Substitutions in a nanobody directed at RepC

The target is the replication initiation protein RepC from Rhizobium, possibly a single domain of it: SLNAGDLGTACPDAMEFIGDVRSDRDLIMGVSRMRGAFGVSASGWEEATREIGALCASATLVYVVQMQTRPAPGSDPIKNAGGYFRAMVRLIKAGQVDLPREIFKMKTVHL

The starting binder is this nanobody, numbered sequentially rather than by an antibody scheme: QVQLQESGGGLVQAGGSLRLSCAASGNTRIVKAIGWYRQAPGKEREFVAAISRSLIPVYADSVKGRFTISRDNAKNTVYLQMNSLKPEDTAVYYCASTDFKYWGQGTQVTVSS

Modelled complex:
Amino acid sequence: SLNAGDLGTACPDAMEFIGDVRSDRDLIMGVSRMRGAFGVSASGWEEATREIGALCASATLVYVVQMQTRPAPGSDPIKNAGGYFRAMVRLIKAGQVDLPREIFKMKTVHL
Amino acid sequence: QVQLQESGGGLVQAGGSLRLSCAASGNTRIVKAIGWYRQAPGKEREFVAAISRSLIPVYADSVKGRFTISRDNAKNTVYLQMNSLKPEDTAVYYCASTDFKYWGQGTQVTVSS
């Protein structure tokens, strides 16, 4: 399952922009505040939260920003975080991406 | 508490450049990322750029390639180098922590055609 603690370990660069996060609510509010800076429109954010829930949408955006900032070896650069975010939301909704698993993998990348 | 103070605004012709500074003072260790936001008359405030303590920058699409944000952690100062300025860049520019807890008073940037 998703939690803010795992994101702090997996996505440390992205999480610096969110502020102090002591709960899932803090994460959701912080990411909602920063979504525009990360390239996600208000309507795109509302759609994502409706489709996969606010916590999962927040974690997805943090993950995308982290991957844009410090890509995994061999990955293509993310040129448009907002577009990548929308694509990820669609894949998560379709059951084609297991976000908790992807976040766990990121924890092992950041020794 | 943290205080943020902008400087460097002014009047410049289109195509010109300006460099804004945001000096942070007080308990600056609690501020992890600082950004620039701007507001033109009759418009909502919009994000311009931010930089984290780890020196990771984020830019709005409208300014990528023209603006560069940097940060000197020893001086607790964030800089915004604005090149190739356009009249649509005219706004009051605010420095703020990205959690929106601390805000400067703003500095006017005016780009004439």

All structures and outcomes here are computed predictions, not measurements.

The first variant changes A to I at position 50, I to Q at 51 and T to R at 98. A50 rests on target F17, I51 grazes it, and T98 hydrogen-bonds to target F17 and R33 while touching M34. The combination is expected to reduce affinity sharply. No reliable pose emerges to single out a cause, and the starting design remains the template for further substitutions.

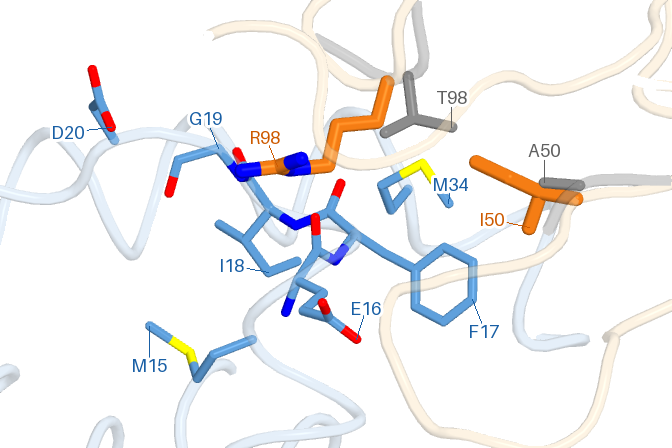
Positions 98 (T to R) and 50 (A to I) overlaid on the earlier pose near target F17 and M34, with old side chains gray, new ones orange and target residues blue. Dashes in these pictures mark polar contacts in a single prediction; only those that persist from model to model count as bonds in the text.

Next come S to G at position 52 and V to W at 58, both in CDR2. S52 hydrogen-bonds to target E16 and touches F17, while V58 lies against target F17 and A37. This pair is expected to enhance affinity and becomes the template. G52 makes little contact, but W58 spreads across target F17, F38, V65, Q68 and A81 and hydrogen-bonds to the A37 backbone. Binder R53 also gains a backbone hydrogen bond to target E16. The large ring plausibly fills a mostly hydrophobic patch, although the two substitutions share the credit.

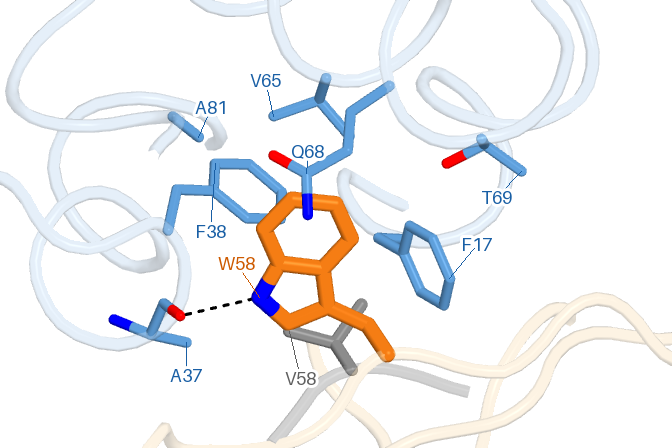
V to W at position 58, with target F17, A37, F38, V65, Q68 and A81.

P to I at position 57 replaces a proline that only brushes target F17. A steep drop in affinity is expected, so the template stays. I57 has no stable target contact, and the contacts offer little explanation. Proline restricts the backbone and may hold its neighbors in position.

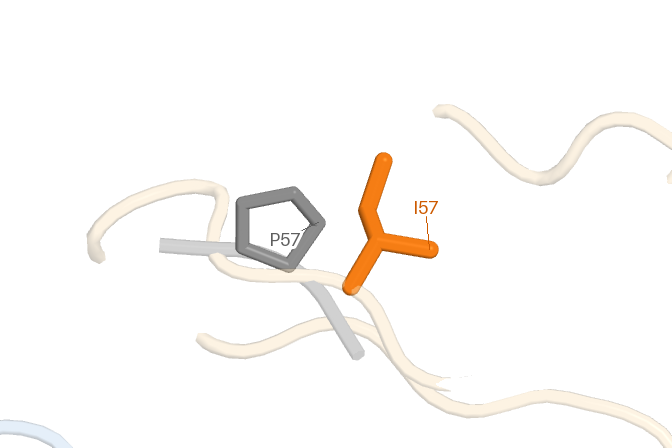
P to I at position 57, with no target residue near enough to draw.

S to G at position 54 removes a side chain that hydrogen-bonds to target E16. Affinity is expected to stay about the same, and S54 is retained. Glycine keeps the backbone hydrogen bond to E16, suggesting that the hydroxyl adds little.

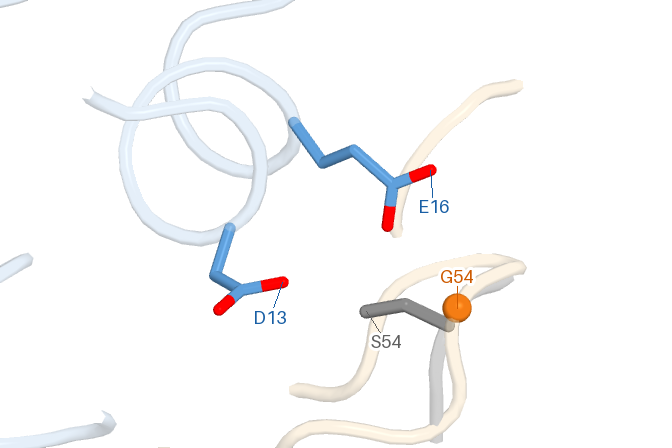
S to G at position 54, beside target D13 and E16.

Another variant combines G to Y at position 52, P to R at 57 and D to S at 99. The old residues lie lightly against the target: G52 at E16 and F17, P57 at F17, and D99 at R33. The trio is expected to reduce affinity greatly and is dropped. It yields no dependable pose, though losing P57 was already costly alone.

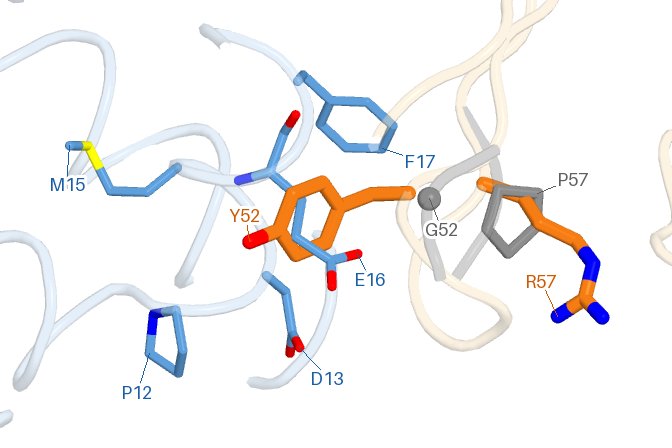
G to Y at position 52 and P to R at 57, overlaid on the earlier pose near target D13, E16 and F17.

I to K at position 51 is paired with F to A at 100. I51 skims target F17, and F100 lies against target R33. Affinity is expected to fall steeply, leaving the template unchanged. A100 hardly reaches R33, and binder S54 and I56 each lose a contact. Either the missing ring or a charge that unsettles CDR2 could be responsible.

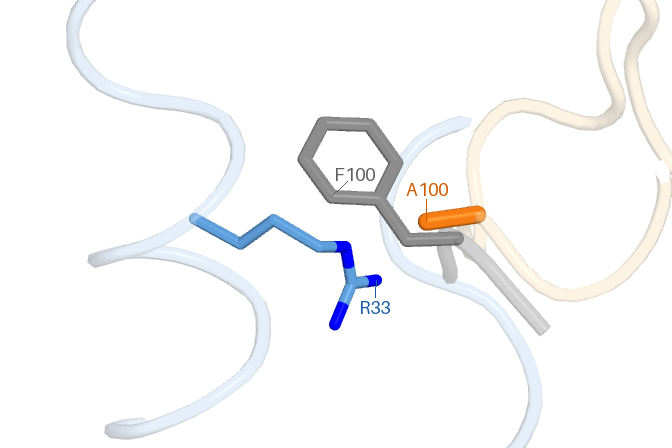
F to A at position 100, beside target R33.

A to N at position 33 alters a CDR1 residue resting on target F17. It is expected to reduce affinity sharply and is discarded. N33 touches target E16 and F17 and hydrogen-bonds to the E16 backbone, but binder R53 loses its bond to E16 and T98 leaves target M34. A larger, polar group probably fits this spot poorly.

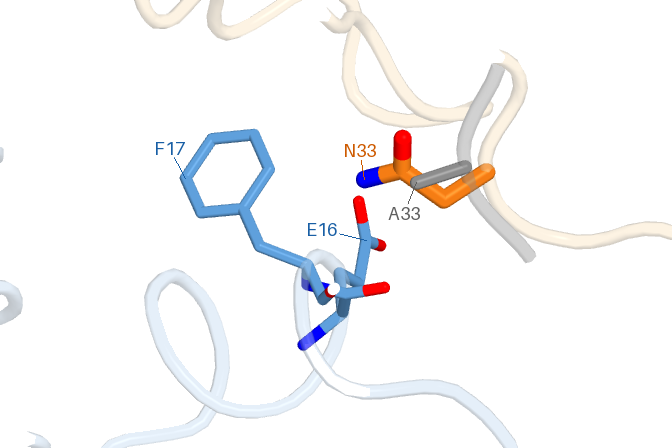
A to N at position 33, with target E16 and F17.

The next substitutions are W to L at position 58 and F to K at 100, replacing the rings on the target's F38 patch and on its R33. Together they are expected to reduce affinity, and neither is kept. L58 reaches only target F17 and F38 and lacks the hydrogen bond to A37. K100 still touches R33 but brings like charges together. Both changes may contribute.

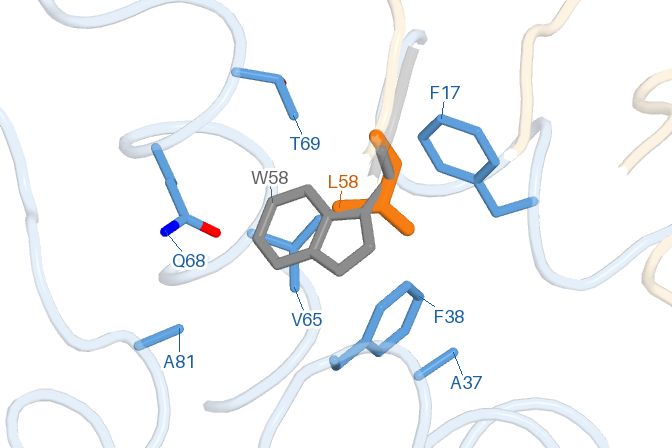
W to L at position 58, with target F17, A37, F38, V65, Q68 and A81.

P to F at position 57 puts an aromatic ring in place of the proline skirting target F17. A large loss of affinity is expected, and proline stays. F57 finds no lasting contact, while binder W58 loses its hold on target A37, Q68 and A81. This supports a role for proline in shaping the loop.

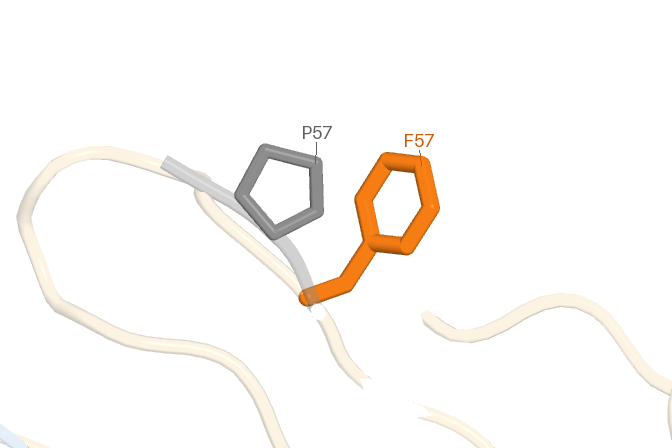
P to F at position 57, with no target residue within drawing range.

A to W at position 50, S to Y at 54 and D to W at 99 arrive together. On the target, A50 touches F17, S54 bonds to E16 and D99 grazes R33. The variant is expected to reduce affinity severely and is set aside. All three rings find contacts, with W99 lying across target G19, D26, M29, G30 and R33. However, binder T98 loses both hydrogen bonds and its contact with M34, so the added bulk may displace more useful interactions.

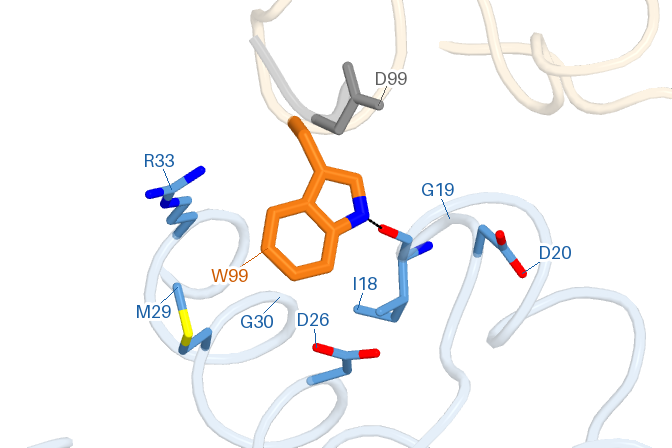
D to W at position 99, with target I18, G19, D26, M29, G30 and R33.

Next are I to L at position 56 and T to I at 98. I56 touches target D13 and T69, and T98 bonds to target F17 and R33. Lower affinity is expected, so the template holds. L56 keeps the same partners, whereas I98, lacking a hydroxyl, cannot bond to the F17 backbone. That loss is a likely cause, though it is not isolated.

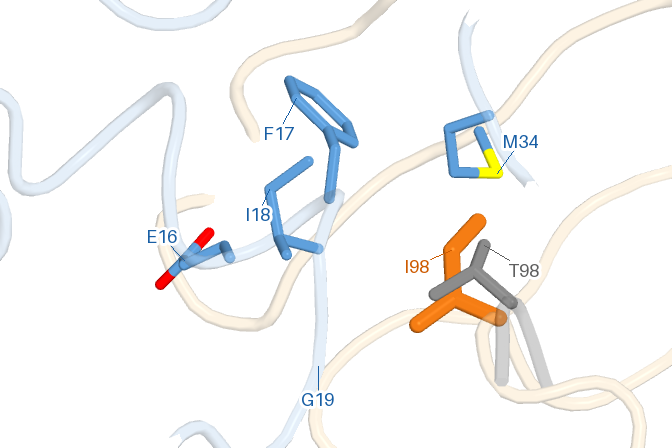
T to I at position 98, with target F17 and M34.

G to P at position 52 changes a residue just brushing target E16 and F17. This is expected to reduce affinity and is not adopted. P52 presses on both residues, but binder I56 loses target D13. The rigid ring may distort a turn that glycine accommodates.

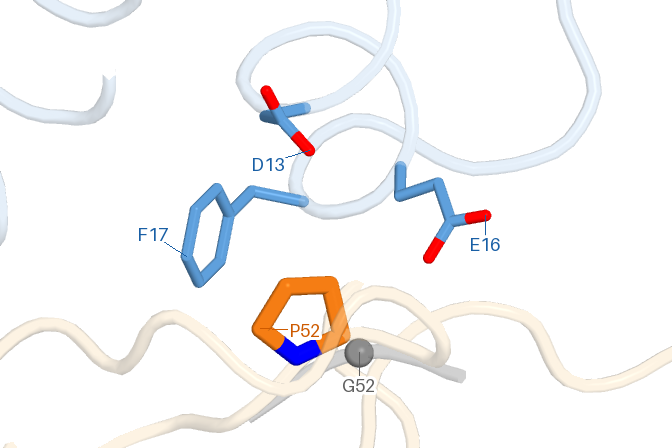
G to P at position 52, near target D13, E16 and F17.

I to Y at position 56 enlarges the side chain lying on target D13 and T69. The substitution is expected to enhance affinity and enters the template. Y56 keeps both partners and reaches target R70, while binder S54 gains a hydrogen bond to D13. A ring with a polar tip seems well suited to this charged surface.

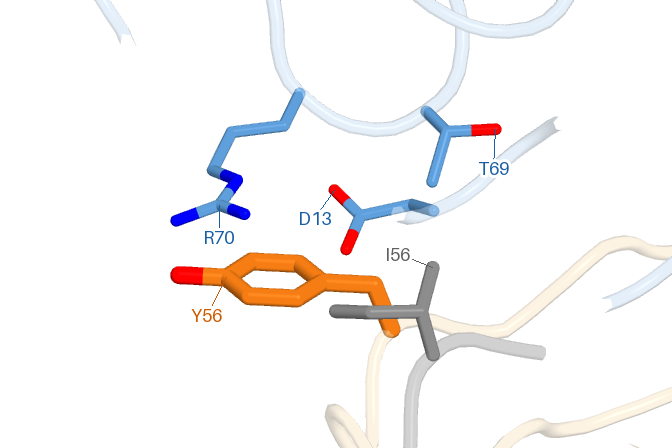
I to Y at position 56, with target D13, T69 and R70.

A to P at position 33 accompanies Y to W at 56. A33 sits on target F17, and Y56 spans target D13, T69 and R70. Affinity is expected to drop sharply, and both are rejected. P33 touches target E16 and F17, while W56 contacts Q68 and T69 but loses D13 and R70. Crowding at 33 and the shifted ring are both plausible causes.

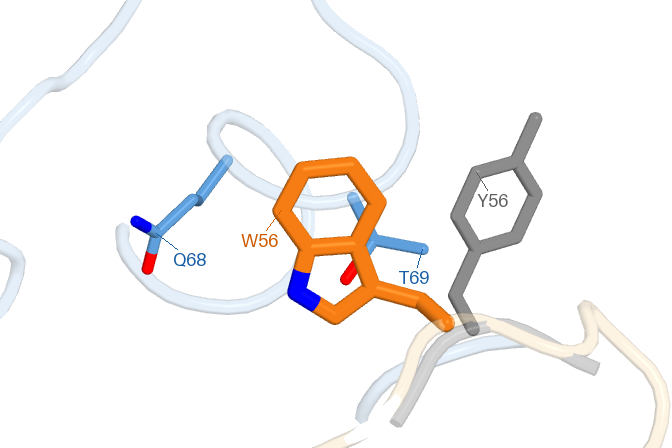
Y to W at position 56 near target Q68 and T69, with the old binder overlaid on the new pose.

A further variant makes R to S at position 29, A to I at 50 and S to R at 54. R29 has no consistent contact, A50 touches target F17, and S54 hydrogen-bonds to target D13 and E16. The set is expected to enhance affinity and becomes the template. S29 makes no steady contact either, and I50 stays on F17, so isoleucine alone is unlikely to explain the first variant's result. R54 forms a salt bridge with D13, lies on target P12 and E16, and keeps the backbone bond. Pairing with this acidic patch may outweigh the nearby positive charge of target R70, but no substitution can be credited alone.

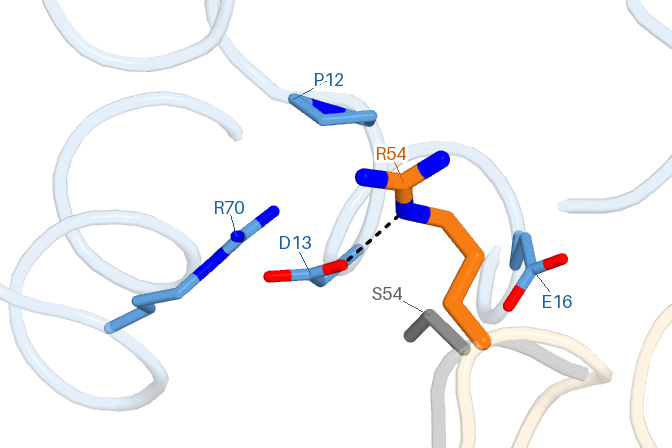
S to R at position 54, with target P12, D13, E16 and R70.

G to Y at position 52 returns, now with D to W at 99 and F to K at 100. G52 skims target E16 and F17, while D99 grazes and F100 rests on target R33. The expected reduction in affinity is large, and the template stands. There is no credible pose to interpret, though each substitution has appeared in an unfavorable combination before.

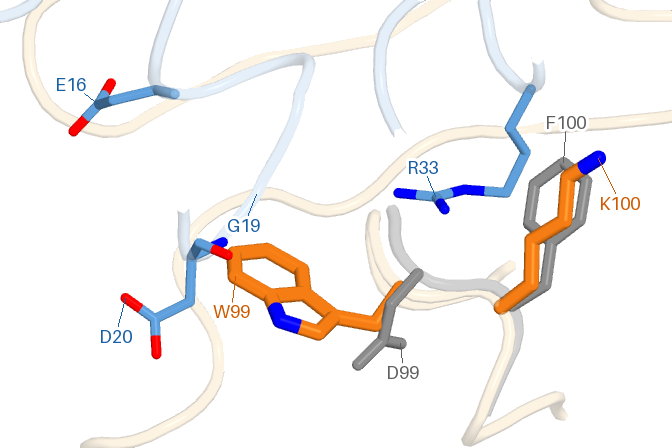
F to K at position 100 and D to W at 99, overlaid on the earlier pose near target D20 and R33.

K to I at position 32 comes with R to L at 53. K32 lightly touches target E16, G19 and D20, and R53 bonds to E16 through its backbone. Affinity is expected to be essentially unchanged, so neither is adopted. I32 settles against E16 and D20, and L53 preserves the backbone bond, suggesting that neither positive charge is essential.

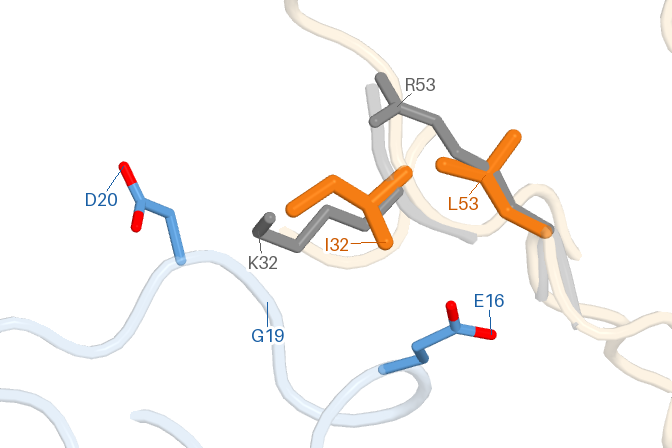
K to I at position 32 and R to L at 53, with target E16, G19 and D20.

The best design carries S29, I50, G52, R54, Y56 and W58. It has a confidently modelled interface and is expected to bind far more tightly than the starting nanobody: QVQLQESGGGLVQAGGSLRLSCAASGNTSIVKAIGWYRQAPGKEREFVAIIGRRLYPWYADSVKGRFTISRDNAKNTVYLQMNSLKPEDTAVYYCASTDFKYWGQGTQVTVSS

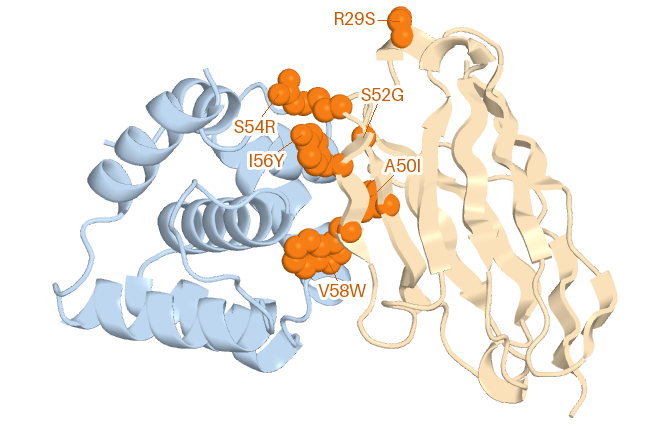
The final complex, with the target pale blue, the binder pale orange and the side chains changed from the start as orange spheres.

The predictions favor a binder that surrounds target F17 with nonpolar groups: a small A33, an aliphatic residue at 50, and W58, which extends over the F38 patch. At the polar edge they favor Y56 against target D13, T69 and R70, and R54 paired with D13, with the backbone at 53 and 54 bonding to E16. In CDR3 they favor the hydroxyl of T98 at the target's F17 backbone and the ring of F100 on its R33, while framework F47 stays on target A37.

They also favor keeping G52 and P57, probably for loop shape. Larger residues at 33 or 52 and replacements for P57 are best avoided. Polar residues at 51, tryptophan at 99 and lysine at 100 are suspect too, though seen only in combinations. Extra contacts appear to help only when the existing fit survives.